Substitutions in a nanobody modelled against DinB

The target was damage-inducible protein DinB from Actinomycetota, possibly a single domain of it: MTISLETILRHMGWANQQIFSQMSHLPDEALGAYITNQEWHVAEILSHITRSADWYVYRISGRQVTETTMPTTMKDIKDLAKKLEKFDSELLELAKQSDRVIEVSRDGVITHWQAATILSQAVHHAIEHRCQAVTALEFKGYKAPDLDDYDVWGYELSTK

The starting binder was a 126-residue nanobody (VHH): QVQLQESGGGLVQAGGSLRLSCAASGRTSSIWNTGWYRQAPGKEREFVATIYESGWLAYADSVKGRFTISRDNAKNTVYLQMNSLKPEDTAVYYCAARDYESVWDGRRGRPTPDYWGQGTQVTVSS

Predicted complex (target, then binder):
Amino acid sequence: MTISLETILRHMGWANQQIFSQMSHLPDEALGAYITNQEWHVAEILSHITRSADWYVYRISGRQVTETTMPTTMKDIKDLAKKLEKFDSELLELAKQSDRVIEVSRDGVITHWQAATILSQAVHHAIEHRCQAVTALEFKGYKAPDLDDYDVWGYELSTK
Amino acid sequence: QVQLQESGGGLVQAGGSLRLSCAASGRTSSIWNTGWYRQAPGKEREFVATIYESGWLAYADSVKGRFTISRDNAKNTVYLQMNSLKPEDTAVYYCAARDYESVWDGRRGRPTPDYWGQGTQVTVSS
């Protein structure tokens, strides 16, 4: 038996929910927090994580992407978290299939990628943008999620 | 496809005001956000302000409190009210918009507009 992508994808889904949950306790104006680029404020970052997960499912499975709007309140963040939970679950189910070549057509250019490559990108993308969002909150003085609250060690303990 | 047309630029004294307009036409329902960028001679283009379809606003630190972005949905027009203008505000101002489809393609890095206007010159004399 070889080591698979399932644990990493399960952690990704759990970590995303931990962060969205903790952020939903902050005041709505925390959605405007940013580090140096005002266009990368927390609302944009969280929307980007969610829409990108939807896009990765679409690229592997062919199912249509859904519509998402820019969140303006923490109620909107809770709704976004429900969408992301579904998308992360779909990525996990796709990882249980045999690897295959995915044809990607973009702007008239056709490229080919292993499904494992797209799934790996989904994990890295979520990690990097979670870090970006947490850092923006800390930089603006909000109580941000602690890395120890959503790491892989904590995930494994949460399943026991 | 979306087309953007700026208007309202010109010459103004320091301390004065101007209002820029950006009229959008075409498939405007696909717009995620519309904003303003500016480019002074010899400098890189920089972000000024944006308004999202949701009504969320963002401003560059250098213009906060002086500039106000707003939108008239009936006219498909975004405005930039520029008050307390300074000589360093002198630049070509561009209206720009992102399509919601480009936002979902999983890209990283800076938000990059899909559509650009021709630009309008703003000159602030001392």
């Amino acid at each position: 038996m070889t080591i698979s992508l399932e644990t990493i994808l399960r952690h990704m889904g759990w970590a995303n929910q931990q962060i969205f949950s903790q952020m939903s306790h902050l005041p709505d104006e925390a959605l405007g927090a940013y580090i140096t680029n005002q266009e990368w404020h927390v609302a944009e970052i969280l929307s980007h994580i969610t829409r990108s997960a939807d896009w990765y499912v679409y690229r592997i499975s062919g199912r249509q992407v859904t519509e998402t709007t820019m969140p303006t309140t923490m109620k909107d963040i809770k709704d976004l978290a429900k969408k992301l939970e579904k998308f992360d679950s779909e990525l996990l189910e796709l990882a249980k299939q045999s690897d295959r070549v995915i044809e990607v057509s973009r702007d008239g250019v056709i490229t080919h990628w292993q499904a494992a490559t797209i799934l790996s990108q989904a994990v890295h993308h979520a990690i990097e943008h979670r870090c970006q969002a947490v850092t923006a909150l800390e930089f603006k003085g909000y109580k941000a999620p602690d890395l120890d609250d959503y790491d892989v060690w904590g995930y494994e303990l949460s399943t026991k | 496809q979306v087309q953007l047309q700026e208007s309202g630029g010109g010459l103004v004294q320091a301390g004065g005001s101007l209002r820029l307009s950006c009229a959008a036409s075409g498939r405007t329902s696909s717009i995620w956000n519309t904003g303003w960028y500016r480019q002074a001679p010899g400098k890189e283009r920089e972000f000024v302000a944006t308004i999202y379809e949701s009504g969320w606003l963002a401003y560059a630190d250098s213009v906060k409190g002086r500039f106000t972005i707003s939108r008239d949905n009936a006219k498909n027009t975004v405005y930039l009210q520029m008050n307390s203008l300074k000589p360093e505000d002198t630049a070509v101002y561009y209206c720009a918009a992102r399509d919601y489809e480009s936002v979902w393609d999983g890209r990283r890095g800076r938000p990059t507009p899909d559509y650009w206007g021709q630009g309008t010159q703003v000159t602030v004399s001392s």

The site combined two target loops, around Q38 to H41 and E67 to T72, with helical residues such as E44, R51 and W55, and R106 on a strand. Binder W32 in CDR1 and Y52 and W56 in CDR2 covered the area around target H41 and M70. Framework residues Y37 and F47 met target E39, while CDR3 residues R98 and D105 formed salt bridges with target E44 and R106, respectively. Numbering is sequential along each chain and follows no antibody scheme.

All structures and outcomes here came from computation, and none from measurement. Each trial modified the incumbent, meaning the best design up to that point.

1. Y100K replaced a CDR3 tyrosine that only grazed target E67. What it produced was tighter predicted binding. The lysine formed a salt bridge with E67, and binder W32 gained contact with target T68. A flexible, positive side chain probably made better use of the nearby carboxylate than the ring had, even though binder E53 now also sat near that negative charge. Y100K was carried forward.

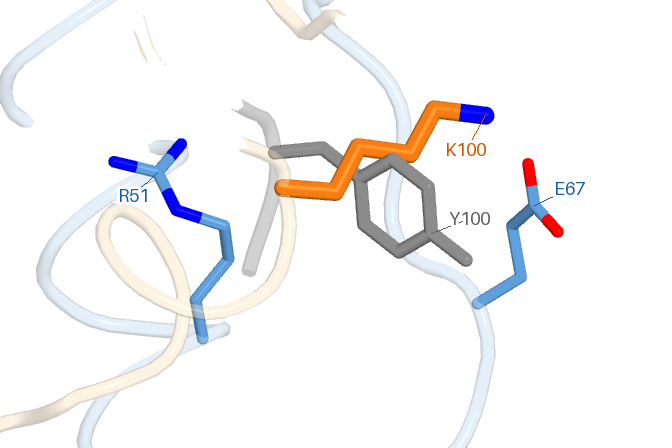
Y100K beside target R51 and E67, with the old side chain in gray, the new one in orange and target residues in blue. The close-ups each come from a single predicted structure, whose polar contacts are dashed; the text follows the consensus of the predictions, so the two can differ.

2. D105F changed a CDR3 aspartate that lay against target W55 and paired with the charge of R106. With this substitution, the modelled association seemed to hold. F105 rested on target V104 and W113 and made a backbone hydrogen bond to Y56. These contacts may have offset the lost salt bridge, and the incumbent stayed.

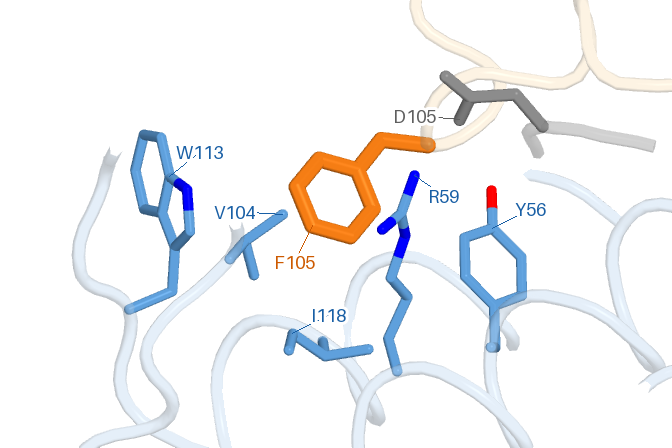
D105F with target Y56, V104 and W113, the old binder laid onto the new pose.

3. Y52Q put an amide in place of the CDR2 ring that sat against target H41 and M70. The variant was predicted to perform far worse than the incumbent. No reliable binding arrangement emerged, so its contacts could not be read. The earlier structure suggested that a flexible, polar glutamine would poorly replace a broad ring between histidine and methionine.

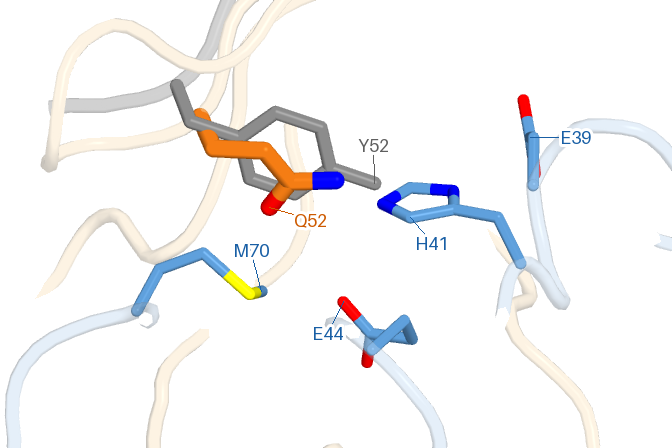
Y52Q with target E39, H41, E44 and M70.

4. Y52H gave the same binder position, next to target H41 and M70, a smaller aromatic ring. The result was a loss in predicted affinity, though a milder one than with glutamine. The placement of the binder was again uncertain. Histidine may have preserved some flat packing surface while lacking the reach of tyrosine.

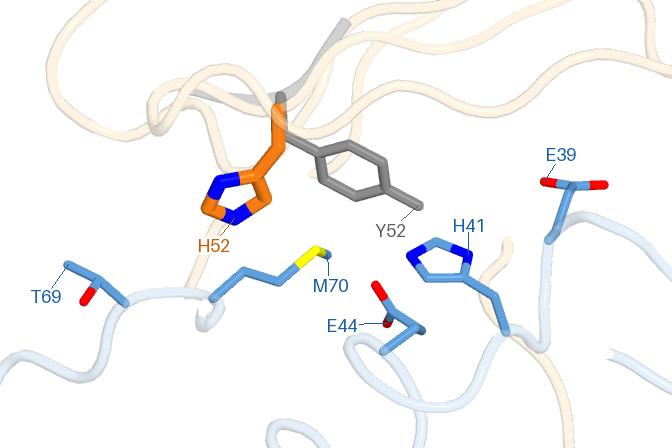
Y52H with target H41, E44, T69 and M70.

5. W32V shrank the CDR1 tryptophan that spanned target R51, T68, T69 and M70. It produced much weaker predicted binding, with no dependable model of the complex. A short, branched valine probably could not bridge the target helix and loop as the indole had.

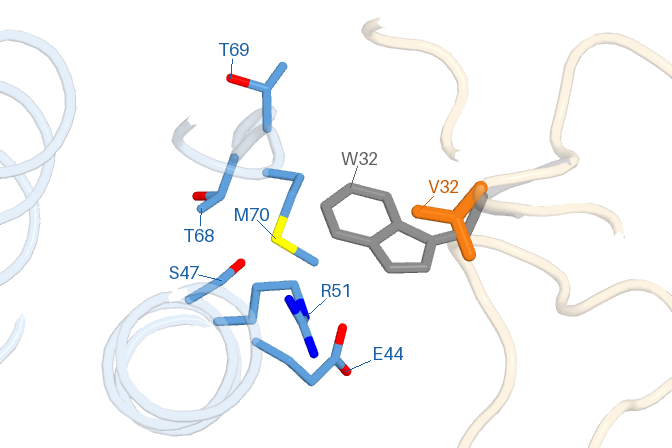
W32V laid onto the earlier design's pose, with target R51, T68, T69 and M70.

6. W104M+R110G changed two CDR3 residues, a tryptophan against target R51 and V65 and an arginine at the edge of target W40. With this pair, the modelled association seemed to deteriorate. M104 still reached R51 and V65 and added target W55, G110 remained marginal, and binder A60 lost a backbone hydrogen bond to target Q38. Reduced aromatic surface or a looser loop could have been responsible, but the two substitutions were not separated.

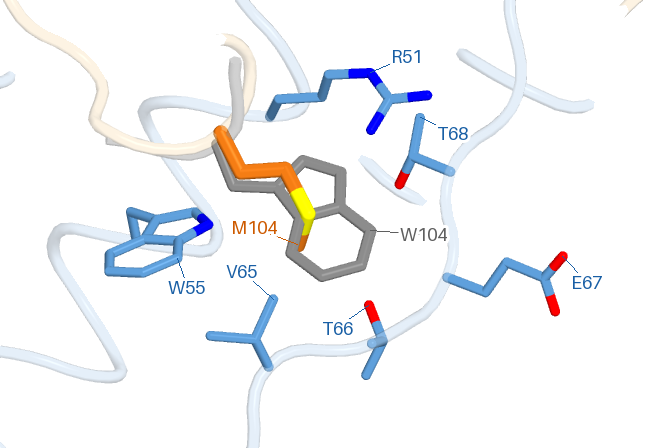
W104M with target R51, W55 and V65.

7. Y52Q+W104I removed the binder rings that met target H41 and M70, and R51 and V65, respectively. The variant performed far worse than the incumbent in the prediction and could not be placed reliably. Y52Q alone had already caused a large drop, so this said little about isoleucine at 104.

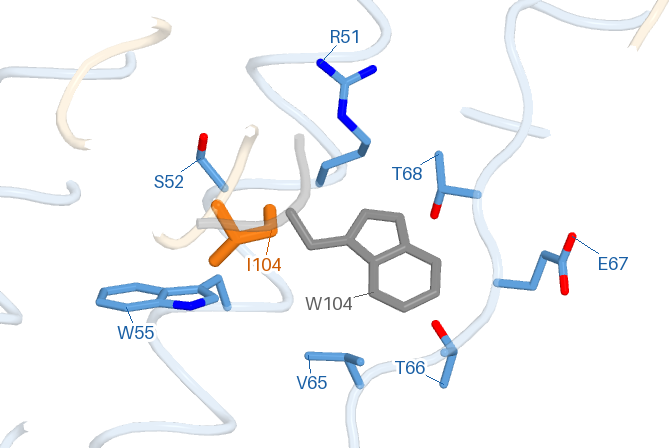
W104I laid onto the earlier design's pose, with target R51, W55 and V65.

8. P111I replaced a CDR3 proline resting on target E39 and W40. Predicted affinity was essentially unchanged, and the incumbent stayed. Isoleucine kept the W40 contact and touched target E44 in place of E39, suggesting that either nonpolar side chain could cover this spot.

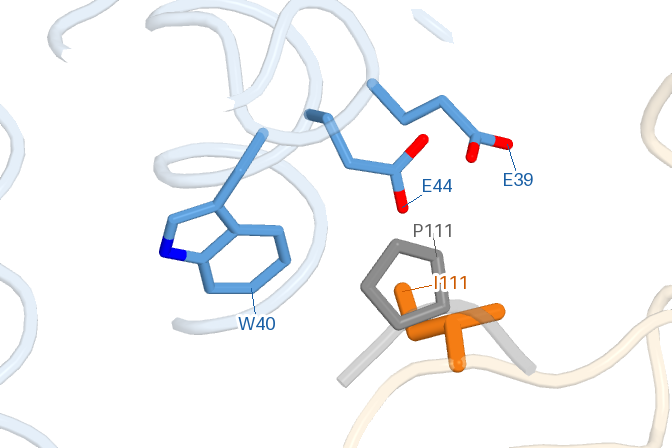
P111I with target E39, W40 and E44.

9. Y52L+D105Q altered the binder tyrosine against target H41 and M70 and the aspartate paired with target R106. The pair produced much weaker predicted binding and no trustworthy pose. Since D105F had given up the salt bridge without a net cost, losing the tyrosine was the likelier cause, although leucine was not tested alone.

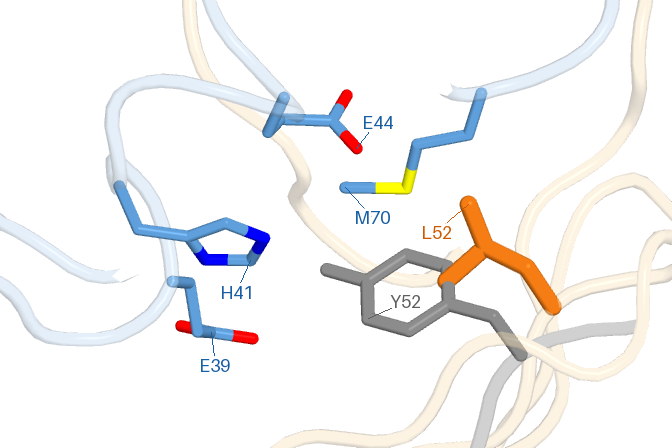
Y52L with target E39, H41, E44 and M70.

10. S102Y+V103F enlarged two CDR3 residues. The serine had skimmed target R106, and the valine had contacted target R51 through packing and a backbone hydrogen bond. The modelled association seemed to hold, and neither change was kept. Y102 scarcely reached target D107 and F103 had no consistent partner, but binder W104 and D105 gained backbone hydrogen bonds to target S52 and Y56. The loop apparently traded contacts without putting the added rings to use.

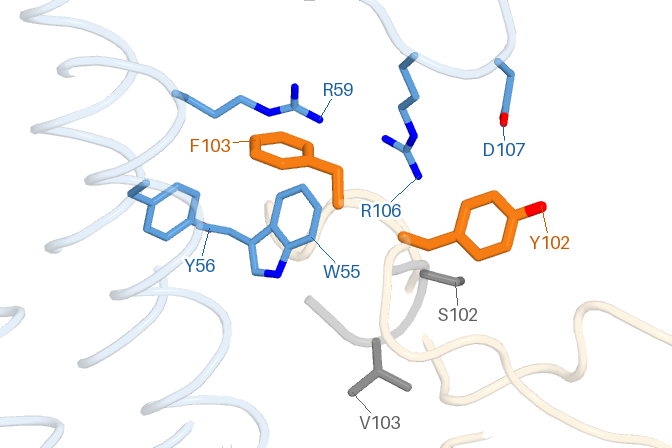
S102Y+V103F with target W55, Y56, R106 and D107, the old binder laid onto the new pose.

11. Y59Q replaced a CDR2 tyrosine in faint contact with target Q38. The variant was predicted to perform on par with the incumbent, which stayed. Glutamine was just as peripheral, so the ring had probably contributed little to the interface.

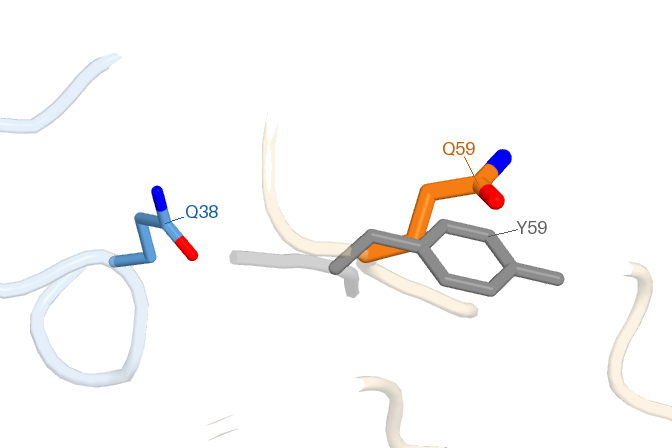
Y59Q with target Q38.

12. E53R reversed the charge of a CDR2 glutamate lying near the similarly charged target E67. The outcome was a loss in predicted affinity. Arginine formed no salt bridge with E67, nor any other lasting target contact. The contacts did not explain the decline, but an opposite charge nearby was evidently no guarantee of pairing.

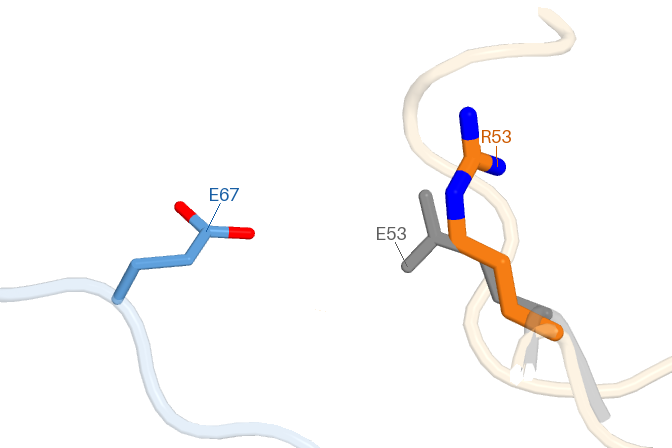
E53R with target E67.

13. A58N added an amide at a CDR2 position that had no regular contact with the target. It produced tighter predicted binding. The asparagine hydrogen-bonded to target Q38, including its backbone. That polar attachment seemingly outweighed the loss of binder W56 contacts with target L31 and G32, and of the binder A60 backbone bond to Q38. A58N joined Y100K in the incumbent.

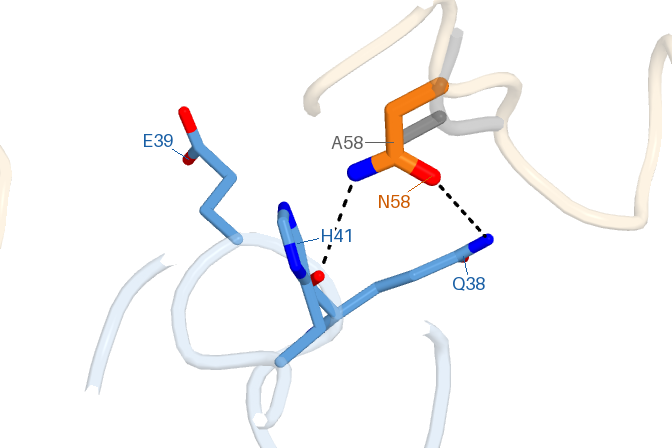
A58N with target Q38, E39 and H41.

14. E53D+R110P changed binder residues that by then lay against target T69 and W40, respectively. With this pair, the modelled association seemed to improve. D53 kept T69 and hydrogen-bonded to the backbone of target M70, while P110 settled against target N37, E39 and W40. The shorter acid may have suited the distance to that backbone, and proline may have stiffened CDR3 in a useful shape. Neither could be credited alone, and both were carried forward.

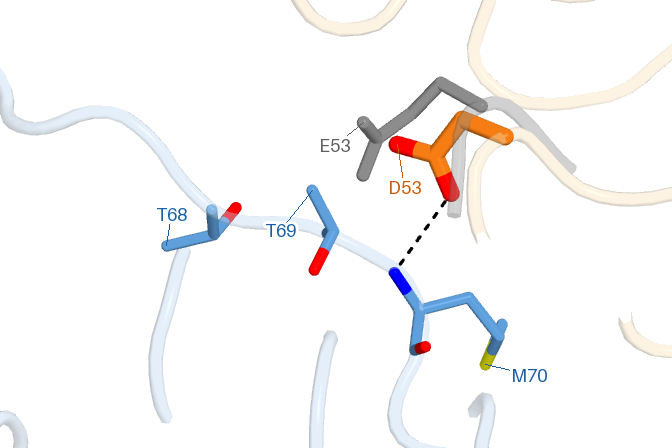
E53D with target T68, T69 and M70.

15. Y59A trimmed a binder residue whose backbone now hydrogen-bonded to target Q38. The variant performed on par with the incumbent in the prediction and was not kept. Alanine made the same bond. Together with Y59Q, this suggested that the main chain mattered more here than the side chain.

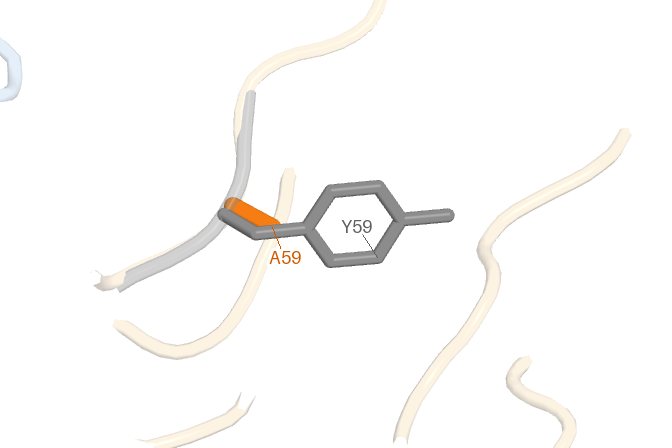
Y59A, with no target residue close enough to be drawn.

16. R107P+G109L changed a CDR3 arginine that brushed target H125 and H129 and a glycine just within reach of target W40. The result was a large loss in predicted affinity. L109 pressed against W40 and P107 hardly met target R106, while binder D53 lost its hold on target T69 and M70, and binder Y52 its packing on E44. Adding proline and removing glycine both restrict a backbone, so either might have reshaped the loop and shifted the binder.

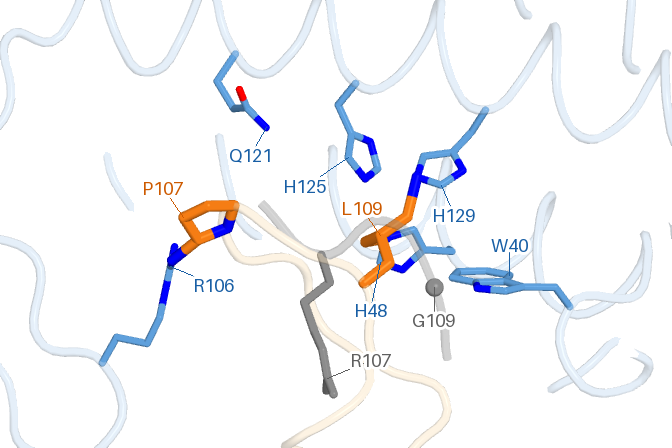
R107P+G109L with target W40, R106, H125 and H129, the old binder laid onto the new pose.

17. R107T changed only that binder arginine, on the fringe of target H125 and H129. It left predicted binding about the same, and the incumbent stayed. T107 made a backbone hydrogen bond to target H48. The arginine thus looked dispensable, which pointed to the introduced proline, the leucine or both as the problem in the previous trial.

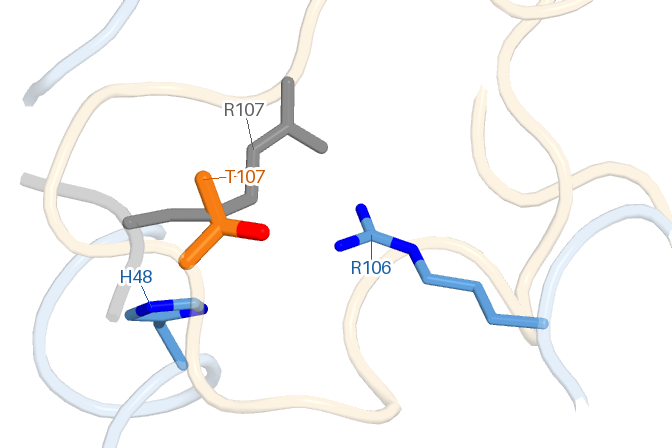
R107T with target H48 and R106.

18. Y52F+K100Y removed the binder hydroxyl that hydrogen-bonded to target H41 and E44, along with the lysine that paired with target E67 and made a backbone bond to R51. The variant was predicted to perform far worse than the incumbent. F52 still lay against target H41 and M70 but without the hydrogen bonds, Y100 scarcely reached E67, and binder D53 lost its contacts with target T69 and M70. Reversing Y100K probably accounted for some of the drop, leaving the hydroxyl's share uncertain.

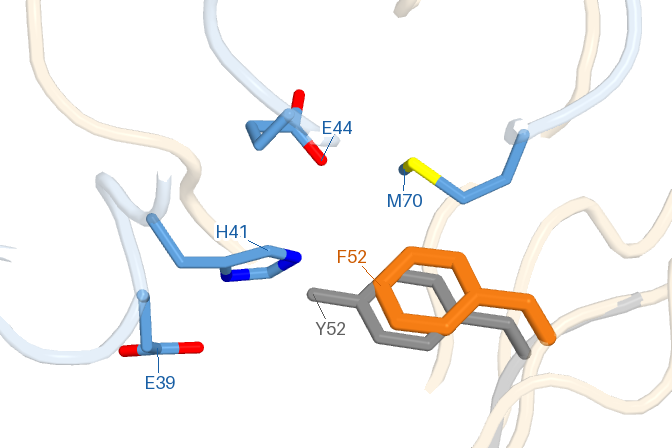
Y52F with target E39, H41, E44 and M70.

The best design overall was E53D+A58N+Y100K+R110P, which ranked far above the start and had a confidently predicted interface: QVQLQESGGGLVQAGGSLRLSCAASGRTSSIWNTGWYRQAPGKEREFVATIYDSGWLNYADSVKGRFTISRDNAKNTVYLQMNSLKPEDTAVYYCAARDKESVWDGRRGPPTPDYWGQGTQVTVSS

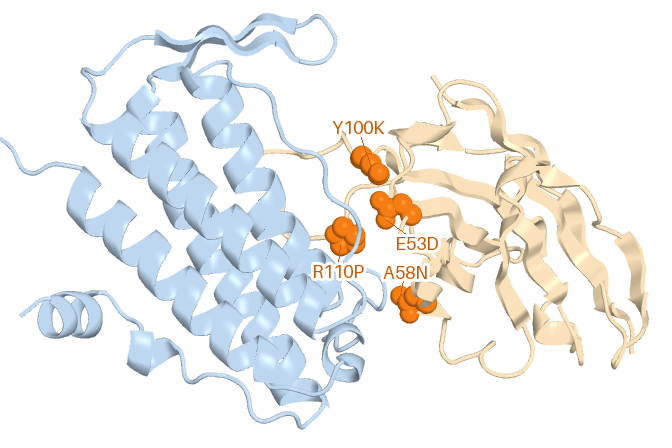
The whole final complex, with the target in pale blue, the binder in pale orange and side chains that differ from the start as orange spheres.

Against this target, the predictions favored large aromatics around the M70 loop. Binder W32 reached from that loop to target S47 and R51, and binder Y52 combined ring packing with hydrogen bonds to target H41 and E44. Every variant that replaced either one ranked lower. Binder W56, Y37, F47, D61 and R98 also contributed contacts, but their importance went untested.

Around that core, the predictions favored polar side chains with a partner within reach: lysine at binder position 100 for target E67, and asparagine at 58 for the backbone of target Q38. Aspartate at 53, facing the target M70 backbone, and proline at 110, against target N37, E39 and W40, were favored as a pair. Binder positions 59, 102, 103, 105, 107 and 111 each accepted some change without benefit, and extra aromatic bulk at 102, 103 or 105 brought no predicted gain.

The models argued against shrinking binder W32, replacing Y52 or placing arginine at 53. They also disfavored W104M+R110G and R107P+G109L, both of which changed the backbone freedom of CDR3 and lost contacts elsewhere in the interface despite adding some locally.